The target is a PIN domain-containing protein from Massilia.

Target sequence: MAIALIDTNIVIDFFNGVPNARKELLYYTDIAVSNITYMEFAIGLRRDVGQGTITTAEFADSMAKLAGLLVIQINQKITDKAIDIRANSILGPNKGIKLPDALILATAESEGRYMVTRDVMGYASPLMRIPYQLSDQGILDLELPQPR

Starting binder sequence: MSLTREERRELKDAFFAALDRAARAPTKKEKRALLDPLEEGLDAYRELLEADPDSSDADWDLAFEMRIAFQRVRRQ

The predicted pose of the binder on its target:
């Protein structure tokens, strides 16, 4: 039985009707978001309604759907894992994993959840799932088997 | 396969009635016995929607709504 943590871009893609996200999200027996993802999505919706690109009704509907998901709060266990992820990434050859992403990754790891994302994030884990990516040629379906 | 509005309403009503019965089950064993067929139905609906290029946003919204409600009851 597979359980997932989904990142902000996957949530956005699902609500926008992207087939790849719709297929992925319905594989899991339990779906959650971190409170970082909740905040990022809600802030984006507040911007969009303020700019008039969505209506008040669309805002309320999207917030209700998001609130239906389990939101995992940051606790000390997640904090400590995020510190490790961020600190270790700084010592690597790249710019490192930024703290918001480190918190999202730590949440997935602490919960034993698949981390479902469009981004590589520069983090290696057997629970990392990248079902599709953006490329110069558009969306690339990676044709992953159903999670175990 | 795109459901009509009436068919979606009937599916939703039947699913949530069964889910409510599972939520009120007196034991974990009885709850799982009621939830397992519902999960199978959710998976079957997803498979039908995946196979049908004419699946509507309303079909996908219903599948998602039912799945999330199922997950909440399962966690209880």
């Amino acid at each position: 039985m597979a359980i997932a943590l989904i990142d902000t871009n996957i949530v956005i893609d699902f609500f926008n009707g992207v087939p790849n996200a719709r297929k992925e999200l319905l594989y899991y027996t339990d779906i959650a978001v971190s409170n970082i993802t909740y905040m990022e999505f809600a802030i984006g919706l507040r911007r969009d309604v303020g700019q008039g690109t969505i209506t008040t009704a669309e805002f309320a509907d999207s917030m209700a759907k998001l609130a239906g998901l389990l939101v995992i709060q940051i606790n000390q266990k997640i904090t400590d894992k995020a510190i490790d992820i961020r600190a270790n990434s700084i010592l690597g050859p790249n710019k490192g994993i930024k703290l918001p992403d480190a918190l999202i990754l730590a949440t997935a790891e602490s919960e034993g959840r698949y981390m479902v994302t469009r981004d590589v994030m520069g983090y290696a884990s057997p629970l990392m799932r990248i079902p599709y990516q953006l490329s110069d040629q558009g969306i690339l379906d990676l044709e992953l088997p159903q999670p175990r | 396969m795109s459901l009509t509005r009436e068919e979606r309403r009937e599916l939703k009503d039947a699913f949530f009635a069964a889910l409510d019965r599972a939520a009120r089950a007196p034991t974990k064993k009885e709850k799982r016995a009621l939830l397992d067929p519902l999960e199978e139905g959710l998976d079957a609906y997803r498979e039908l929607l995946e196979a049908d290029p004419d699946s509507s946003d309303a079909d996908w919204d219903l599948a998602f709504e039912m799945r999330i409600a199922f997950q909440r009851v399962r966690r209880q």

All structures and outcomes here are computed, not measured: each effect comes from comparing predicted interfaces.

## Mutant 1

What do I68R and R72K, both in helix 3, do to the starting binder?

Prediction: The modelled interface deteriorates sharply. Binder Ile68 originally rests against target Gly68 and Leu69, while Arg72 hydrogen-bonds to the backbone of target Ala67. The mutant cannot be placed reliably. A charge may suit Ile68's nonpolar site poorly, but the mutations are not separated.

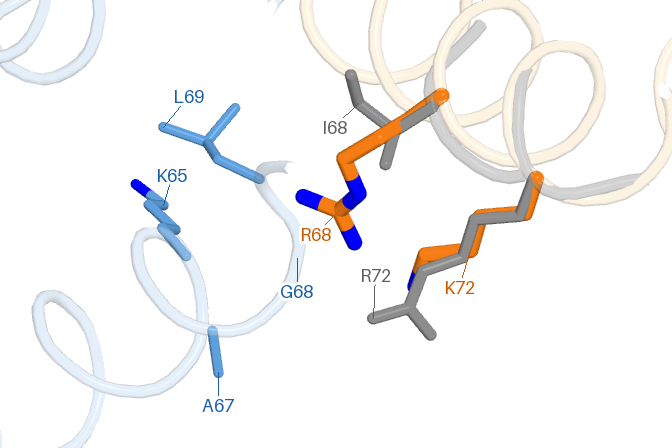
I68R and R72K near target Lys65, Ala67, Gly68 and Leu69, with old side chains gray, new ones orange and target residues blue. Only one of the repeated predictions is pictured each time, with dashes for its possible hydrogen bonds; the description keeps to bonds found in a majority of the models.

## Mutant 2

What if E50V in helix 2 accompanies I68V?

Prediction: The ranking holds about level, so the starting binder remains the working design. Val50 touches target Lys23 as the glutamate did. The shorter Val68 keeps target Gly68 but loses Leu69, and binder Arg72 stops resting on that glycine. These contacts appear dispensable.

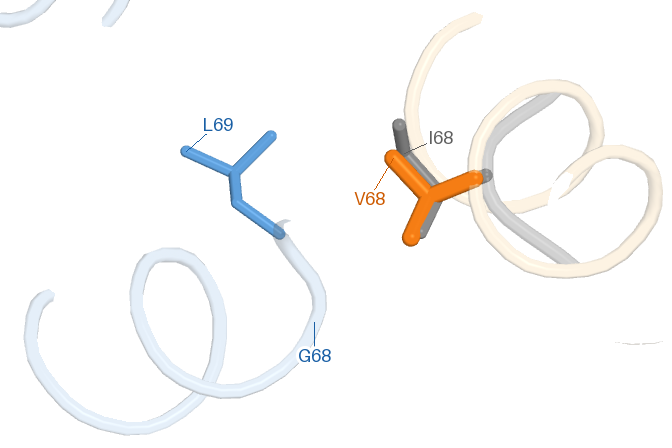
I68V beside target Gly68 and Leu69.

## Mutant 3

How does the binder respond to E39H in helix 2 with Q71L in helix 3?

Prediction: The pair is strongly disfavored by the calculation, and its docking is uncertain. In the working design, Glu39 touches target Thr29, and Gln71 hydrogen-bonds to the backbone of target Thr29 and Ile31. Leucine's side chain cannot form such bonds, a plausible cost, though His39 may also contribute.

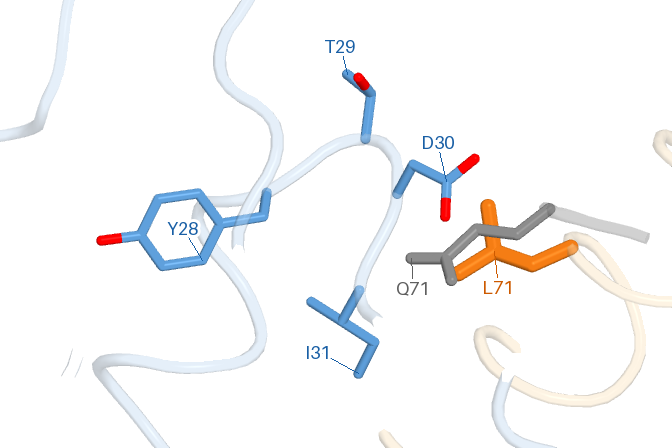
Q71L near target Tyr28, Thr29, Asp30 and Ile31.

## Mutant 4

What comes of F64Y and Q71S, both in helix 3?

Prediction: The modelled interface improves greatly, and this becomes the working design. Binder Phe64 touched only target Phe14. Tyr64 also reaches Val11, Phe15 and Leu25 and hydrogen-bonds to the Lys65 backbone, suggesting that a ring with a polar tip suits this hydrophobic patch. Ser71 keeps the backbone bond to target Thr29 while giving up the one to Ile31. Binder Glu39 gains a hydrogen bond to Thr29, and Arg72 loses its contacts. Neither mutation can be credited alone.

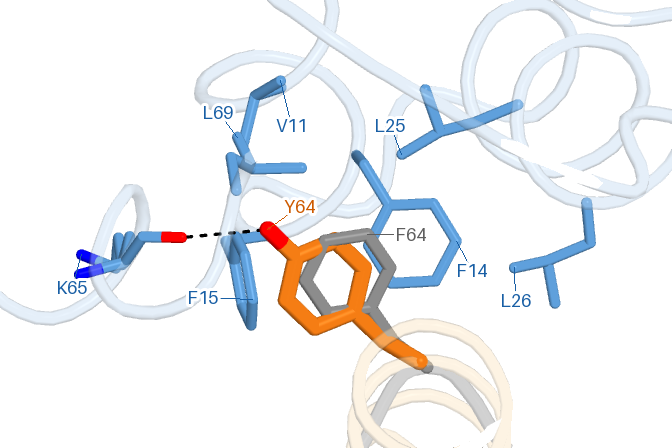
F64Y among target Val11, Phe14, Phe15, Leu25 and Lys65.

## Mutant 5

How do the nonpolar replacements E39V and Y64L fare?

Prediction: They bring a predicted loss and are dropped. Val39 touches target Met1 and Thr29 but lacks the glutamate's hydrogen bond. Leu64 still meets target Phe14 and Phe15, without Val11, Leu25 or the bond to the Lys65 backbone. The missing polar contacts at either position could be responsible.

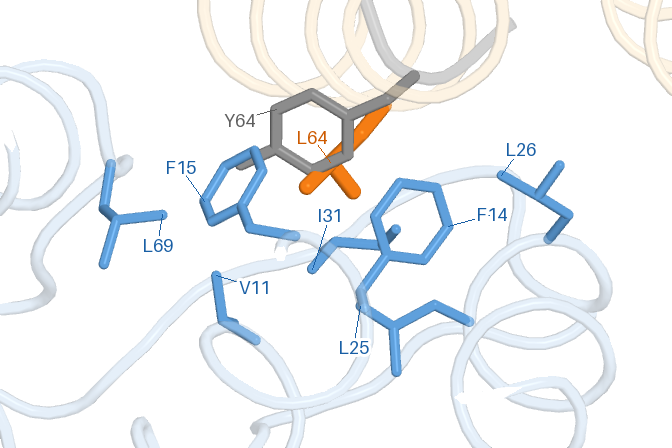
Y64L near target Val11, Phe14, Phe15 and Leu25.

## Mutant 6

What does R67K do in helix 3?

Prediction: It makes little difference and is not kept. Binder Arg67 lies against target Leu26 and Tyr28. Lysine preserves the positive charge and the Leu26 contact, and hydrogen-bonds to the Tyr28 backbone. Meanwhile, binder Glu39 loses its packing against target Thr29.

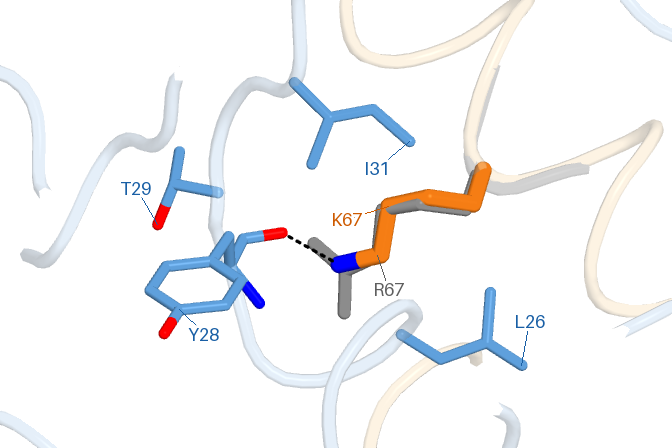
R67K beside target Leu26, Tyr28 and Thr29.

## Mutant 7

And the same exchange at the end of helix 3, R75K?

Prediction: This mutant ranks far lower, with no dependable binding arrangement. Binder Arg75 forms a salt bridge with target Asp30 and leans on Leu70. Since lysine is also positive, the site probably depends on arginine's reach or its flat, hydrogen-bonding guanidinium group.

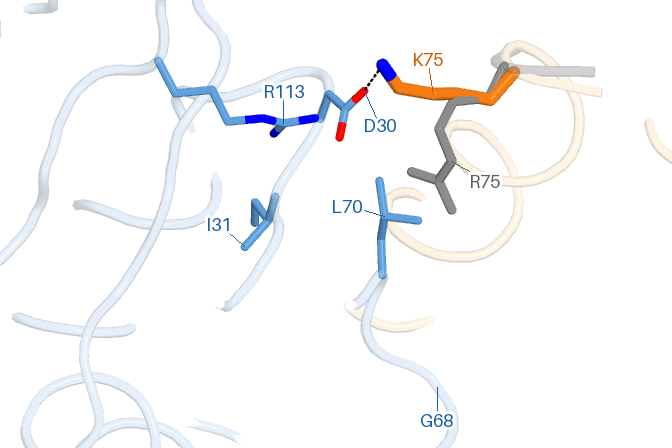
R75K near target Asp30, Ile31 and Leu70.

## Mutant 8

What happens when E50Q removes a charge from helix 2?

Prediction: The calculation is largely indifferent, and the working design stays. Where binder Glu50 rested against target Lys23, glutamine hydrogen-bonds to that residue's backbone. A negative charge seems unnecessary here, despite the neighboring lysine.

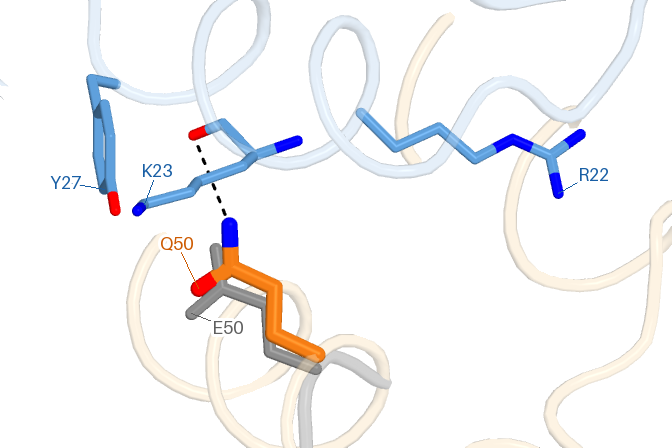
E50Q near target Arg22, Lys23 and Tyr27.

## Mutant 9

What is the effect of R74W, near the end of helix 3?

Prediction: A predicted gain makes this the working design. Binder Arg74 touched only target Thr29, whereas tryptophan spreads across Met1, Ile3, Thr29 and Asp30. Its broad ring probably helps by covering the nonpolar methionine and isoleucine. Elsewhere, binder Asp61 regains a salt bridge with target Lys65, and Tyr64 trades target Val11 for contact with Lys65 and Leu69.

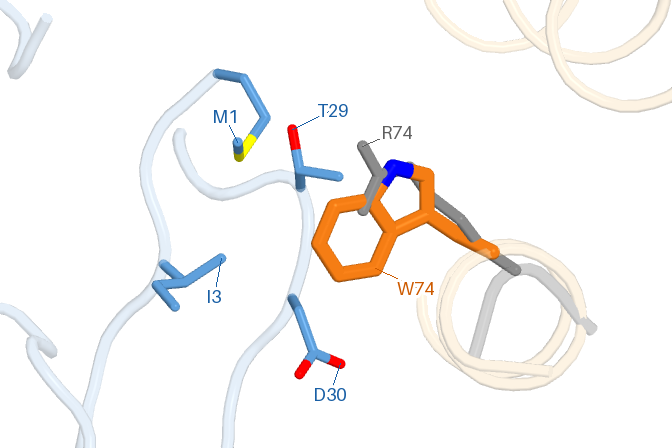
R74W beside target Met1, Ile3, Thr29 and Asp30.

## Mutant 10

How does I68P combined with R75K compare?

Prediction: The predicted loss is large, and the binder's position becomes unclear. In the working design, Ile68 sits against target Ile31 and Gly68, and Arg75 pairs with target Asp30. Proline tends to disrupt helices, but R75K was already damaging alone, so proline's share is unknown.

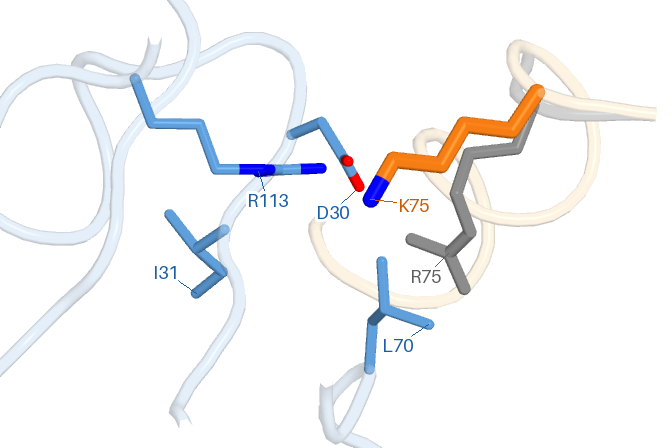
R75K, laid onto the earlier design's pose, near target Asp30, Ile31 and Leu70.

## Mutant 11

What follows from E50D in helix 2 together with A63K in helix 3?

Prediction: The mutant ranks much lower. Asp50 still touches target Lys23 but loses the hydrogen bond Glu50 now makes to Tyr27. Binder Ala63 only grazed target Leu26, and lysine presses against it. The salt bridge from binder Asp61 to target Lys65 disappears, as does Tyr64's packing with Lys65 and Leu69. Added bulk may shift the helix, though Asp50 could share the responsibility.

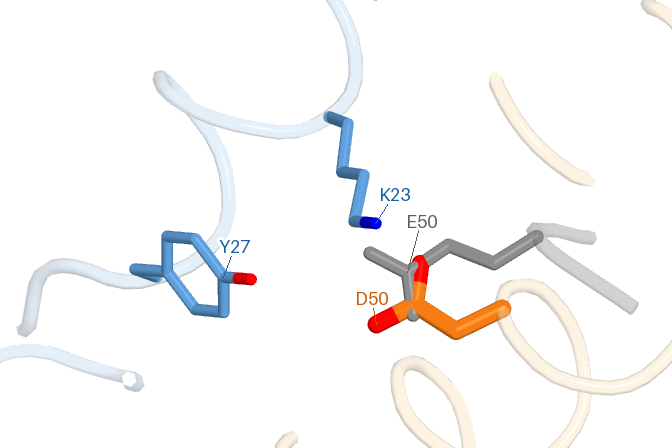
E50D beside target Lys23 and Tyr27.

## Mutant 12

What does R67H change?

Prediction: The result is roughly a tie, and the mutation is left behind. Like arginine, histidine touches target Leu26 and hydrogen-bonds to the Tyr28 backbone, so a full positive charge seems optional. Binder Tyr64 recovers target Val11 and Phe15, while Asp61 loses its salt bridge to target Lys65.

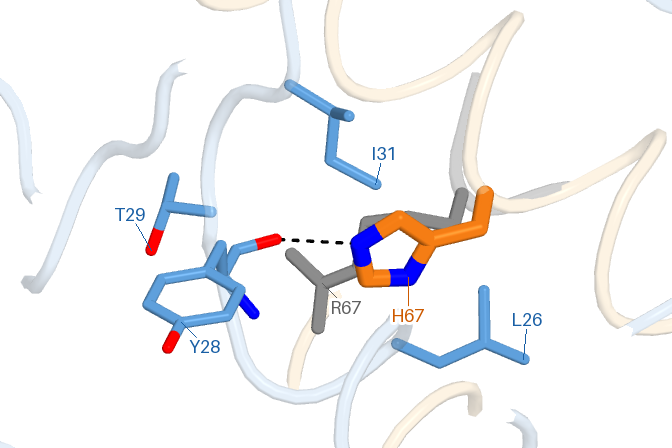
R67H near target Leu26, Tyr28 and Thr29.

## Mutant 13

How does R46L in helix 2 turn out?

Prediction: The modelled interface is about as good as before, and Arg46 is retained. Leucine gives up arginine's hydrogen bond to the backbone of target Leu26 but still lies against Leu26 and Tyr27. Binder Asp43 and Glu47 pick up contacts with Tyr27, which may compensate.

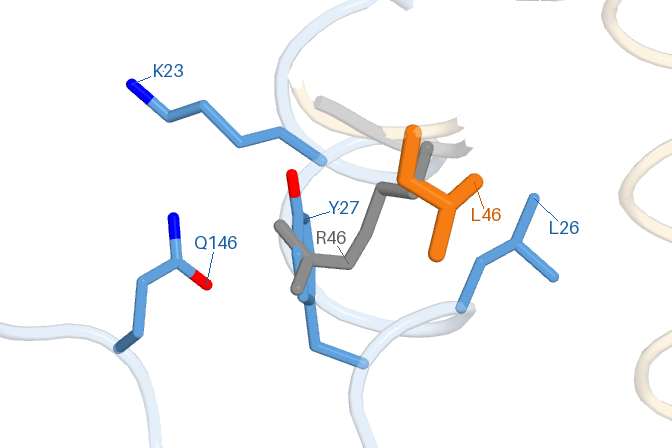
R46L near target Lys23, Leu26, Tyr27 and Gln146.

## Mutant 14

What does R67K do now that the binder carries Trp74?

Prediction: This time it is favored by the calculation and joins the working design. Lysine makes the same contacts as arginine, with target Leu26 and the Tyr28 backbone. The differences lie in helix 2, where binder Asp43 gains a hydrogen bond to target Gln146 and Arg46 loses its bond to the Leu26 backbone. Local contacts do not explain the gain, which seems to depend on the surrounding design.

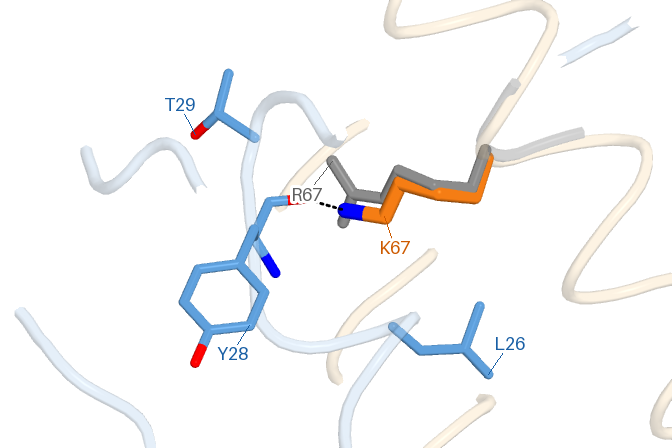
R67K beside target Leu26, Tyr28 and Thr29.

## Mutant 15

What about A63L on its own?

Prediction: The modelled interface deteriorates markedly. Leucine makes fuller contact with target Leu26 than alanine did, yet binder Asp43 and Arg46 both lose hydrogen bonds to target Gln146. Together with the Lys63 mutant, this suggests that a larger side chain here, charged or nonpolar, disturbs how the helices sit.

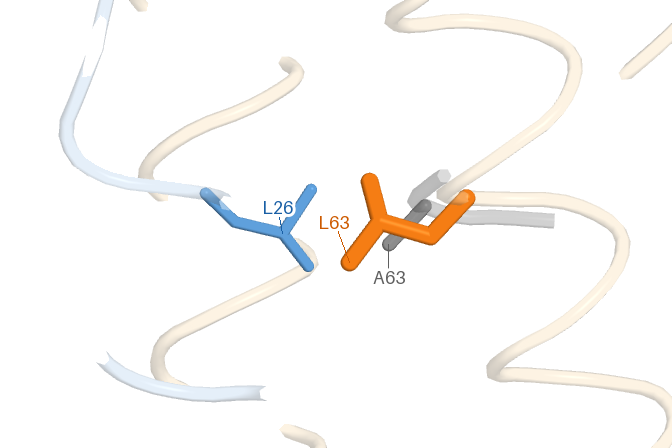
A63L next to target Leu26.

## Mutant 16

How does I68V fare when paired with R72K?

Prediction: The ranking hardly moves, and neither is adopted. Val68 keeps target Gly68 but loses Ile31, while Lys72 settles against the glycine that Arg72 only brushed. This tolerance points to I68R as the likelier problem in the first mutant, although the rest of the binder has since changed.

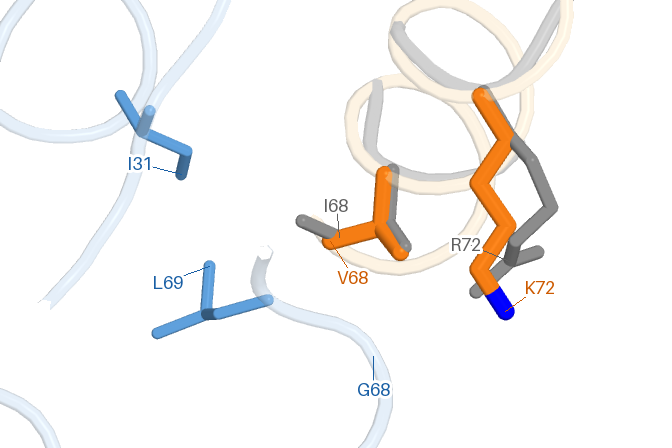
I68V and R72K near target Ile31, Gly68 and Leu69.

## Mutant 17

What results from Y64Q?

Prediction: It is heavily disfavored. Gln64 still touches target Phe14 but hydrogen-bonds to Arg22, abandoning tyrosine's contacts with Lys65. Binder Asp61 likewise switches its salt bridge from Lys65 to Arg22, and the bonds to target Gln146 vanish. Hydrogen bonding alone apparently cannot replace a hydroxyl carried on an aromatic ring.

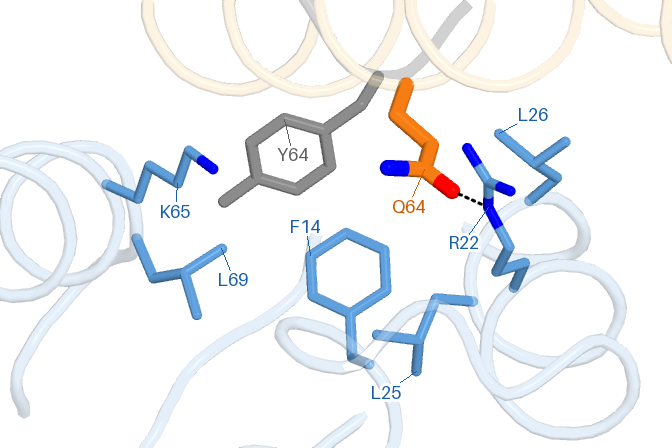
Y64Q near target Phe14, Arg22 and Lys65.

## Mutant 18

Does G41S in helix 2 make a difference?

Prediction: The outcome is essentially unchanged, and Gly41 stays. Neither glycine nor serine makes lasting contact with the target. Binder Ala63 sits more closely against target Leu26, without evident benefit.

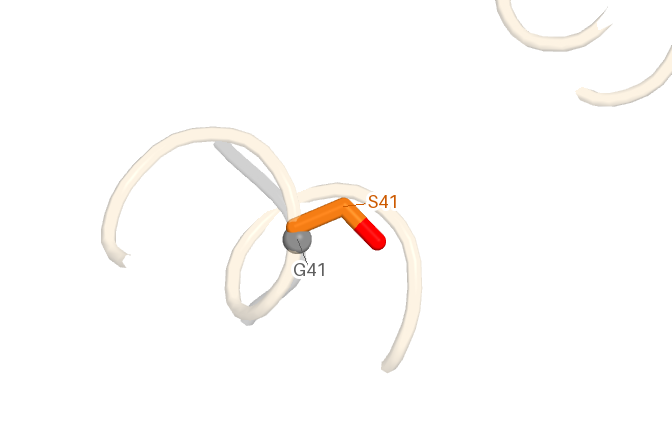
G41S, with no target residue close enough to be drawn.

## Mutant 19

What does T4S do in the binder's N-terminal loop?

Prediction: Its effect is negligible, and it is not carried forward. Both side chains are small and bear a hydroxyl, and neither consistently touches the target.

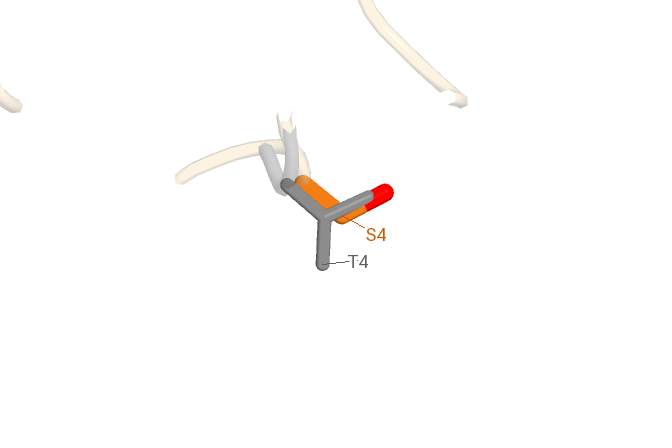
T4S, with no target residue near enough to show.

## What the predictions favor

The best design overall is mutant 14, carrying F64Y, R67K, Q71S and R74W. It ranks far higher than the starting binder, and its modelled interface is a confident one.

Final binder sequence: MSLTREERRELKDAFFAALDRAARAPTKKEKRALLDPLEEGLDAYRELLEADPDSSDADWDLAYEMKIAFSRVWRQ

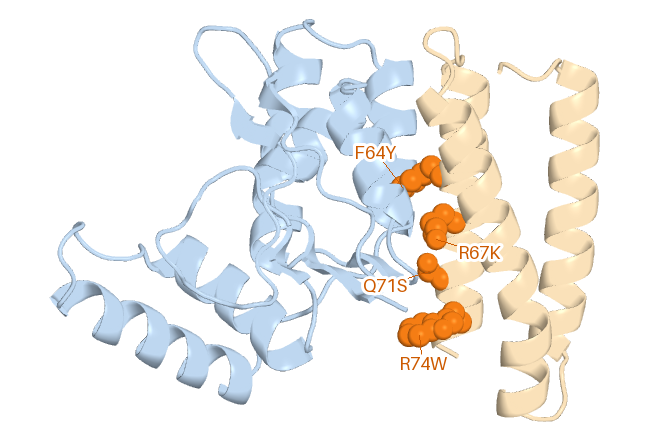
The whole final complex, with the target pale blue, the binder pale orange and side chains that differ from the start as orange spheres.

The predictions favor an interface carried mainly by helix 3. Binder position 64 does best with tyrosine, covering target Phe14 and bonding to the Lys65 backbone. Position 74 benefits from tryptophan over target Met1 and Ile3, and position 75 calls for arginine against target Asp30. A small polar serine at 71 meets the Thr29 backbone, though it was only introduced alongside Tyr64. Lysine is preferred at 67 in the final setting, and position 68 accepts isoleucine or valine.

Around this core, binder Asp57 and Asp61 pair with target Arg22 and Lys65, and Trp60 lies over target Arg22, Lys23 and Leu26, although these binder positions were never varied. Helix 2 adds hydrogen bonds to target Thr29, Tyr27 and Gln146, with some latitude at binder positions 46 and 50.

The calculations argue against enlarging Ala63, removing the ring at 64 and substituting lysine for Arg75. Arginine or proline at 68, leucine at 71 and replacements of Glu39 are also suspect, but each appeared only in combination with another mutation.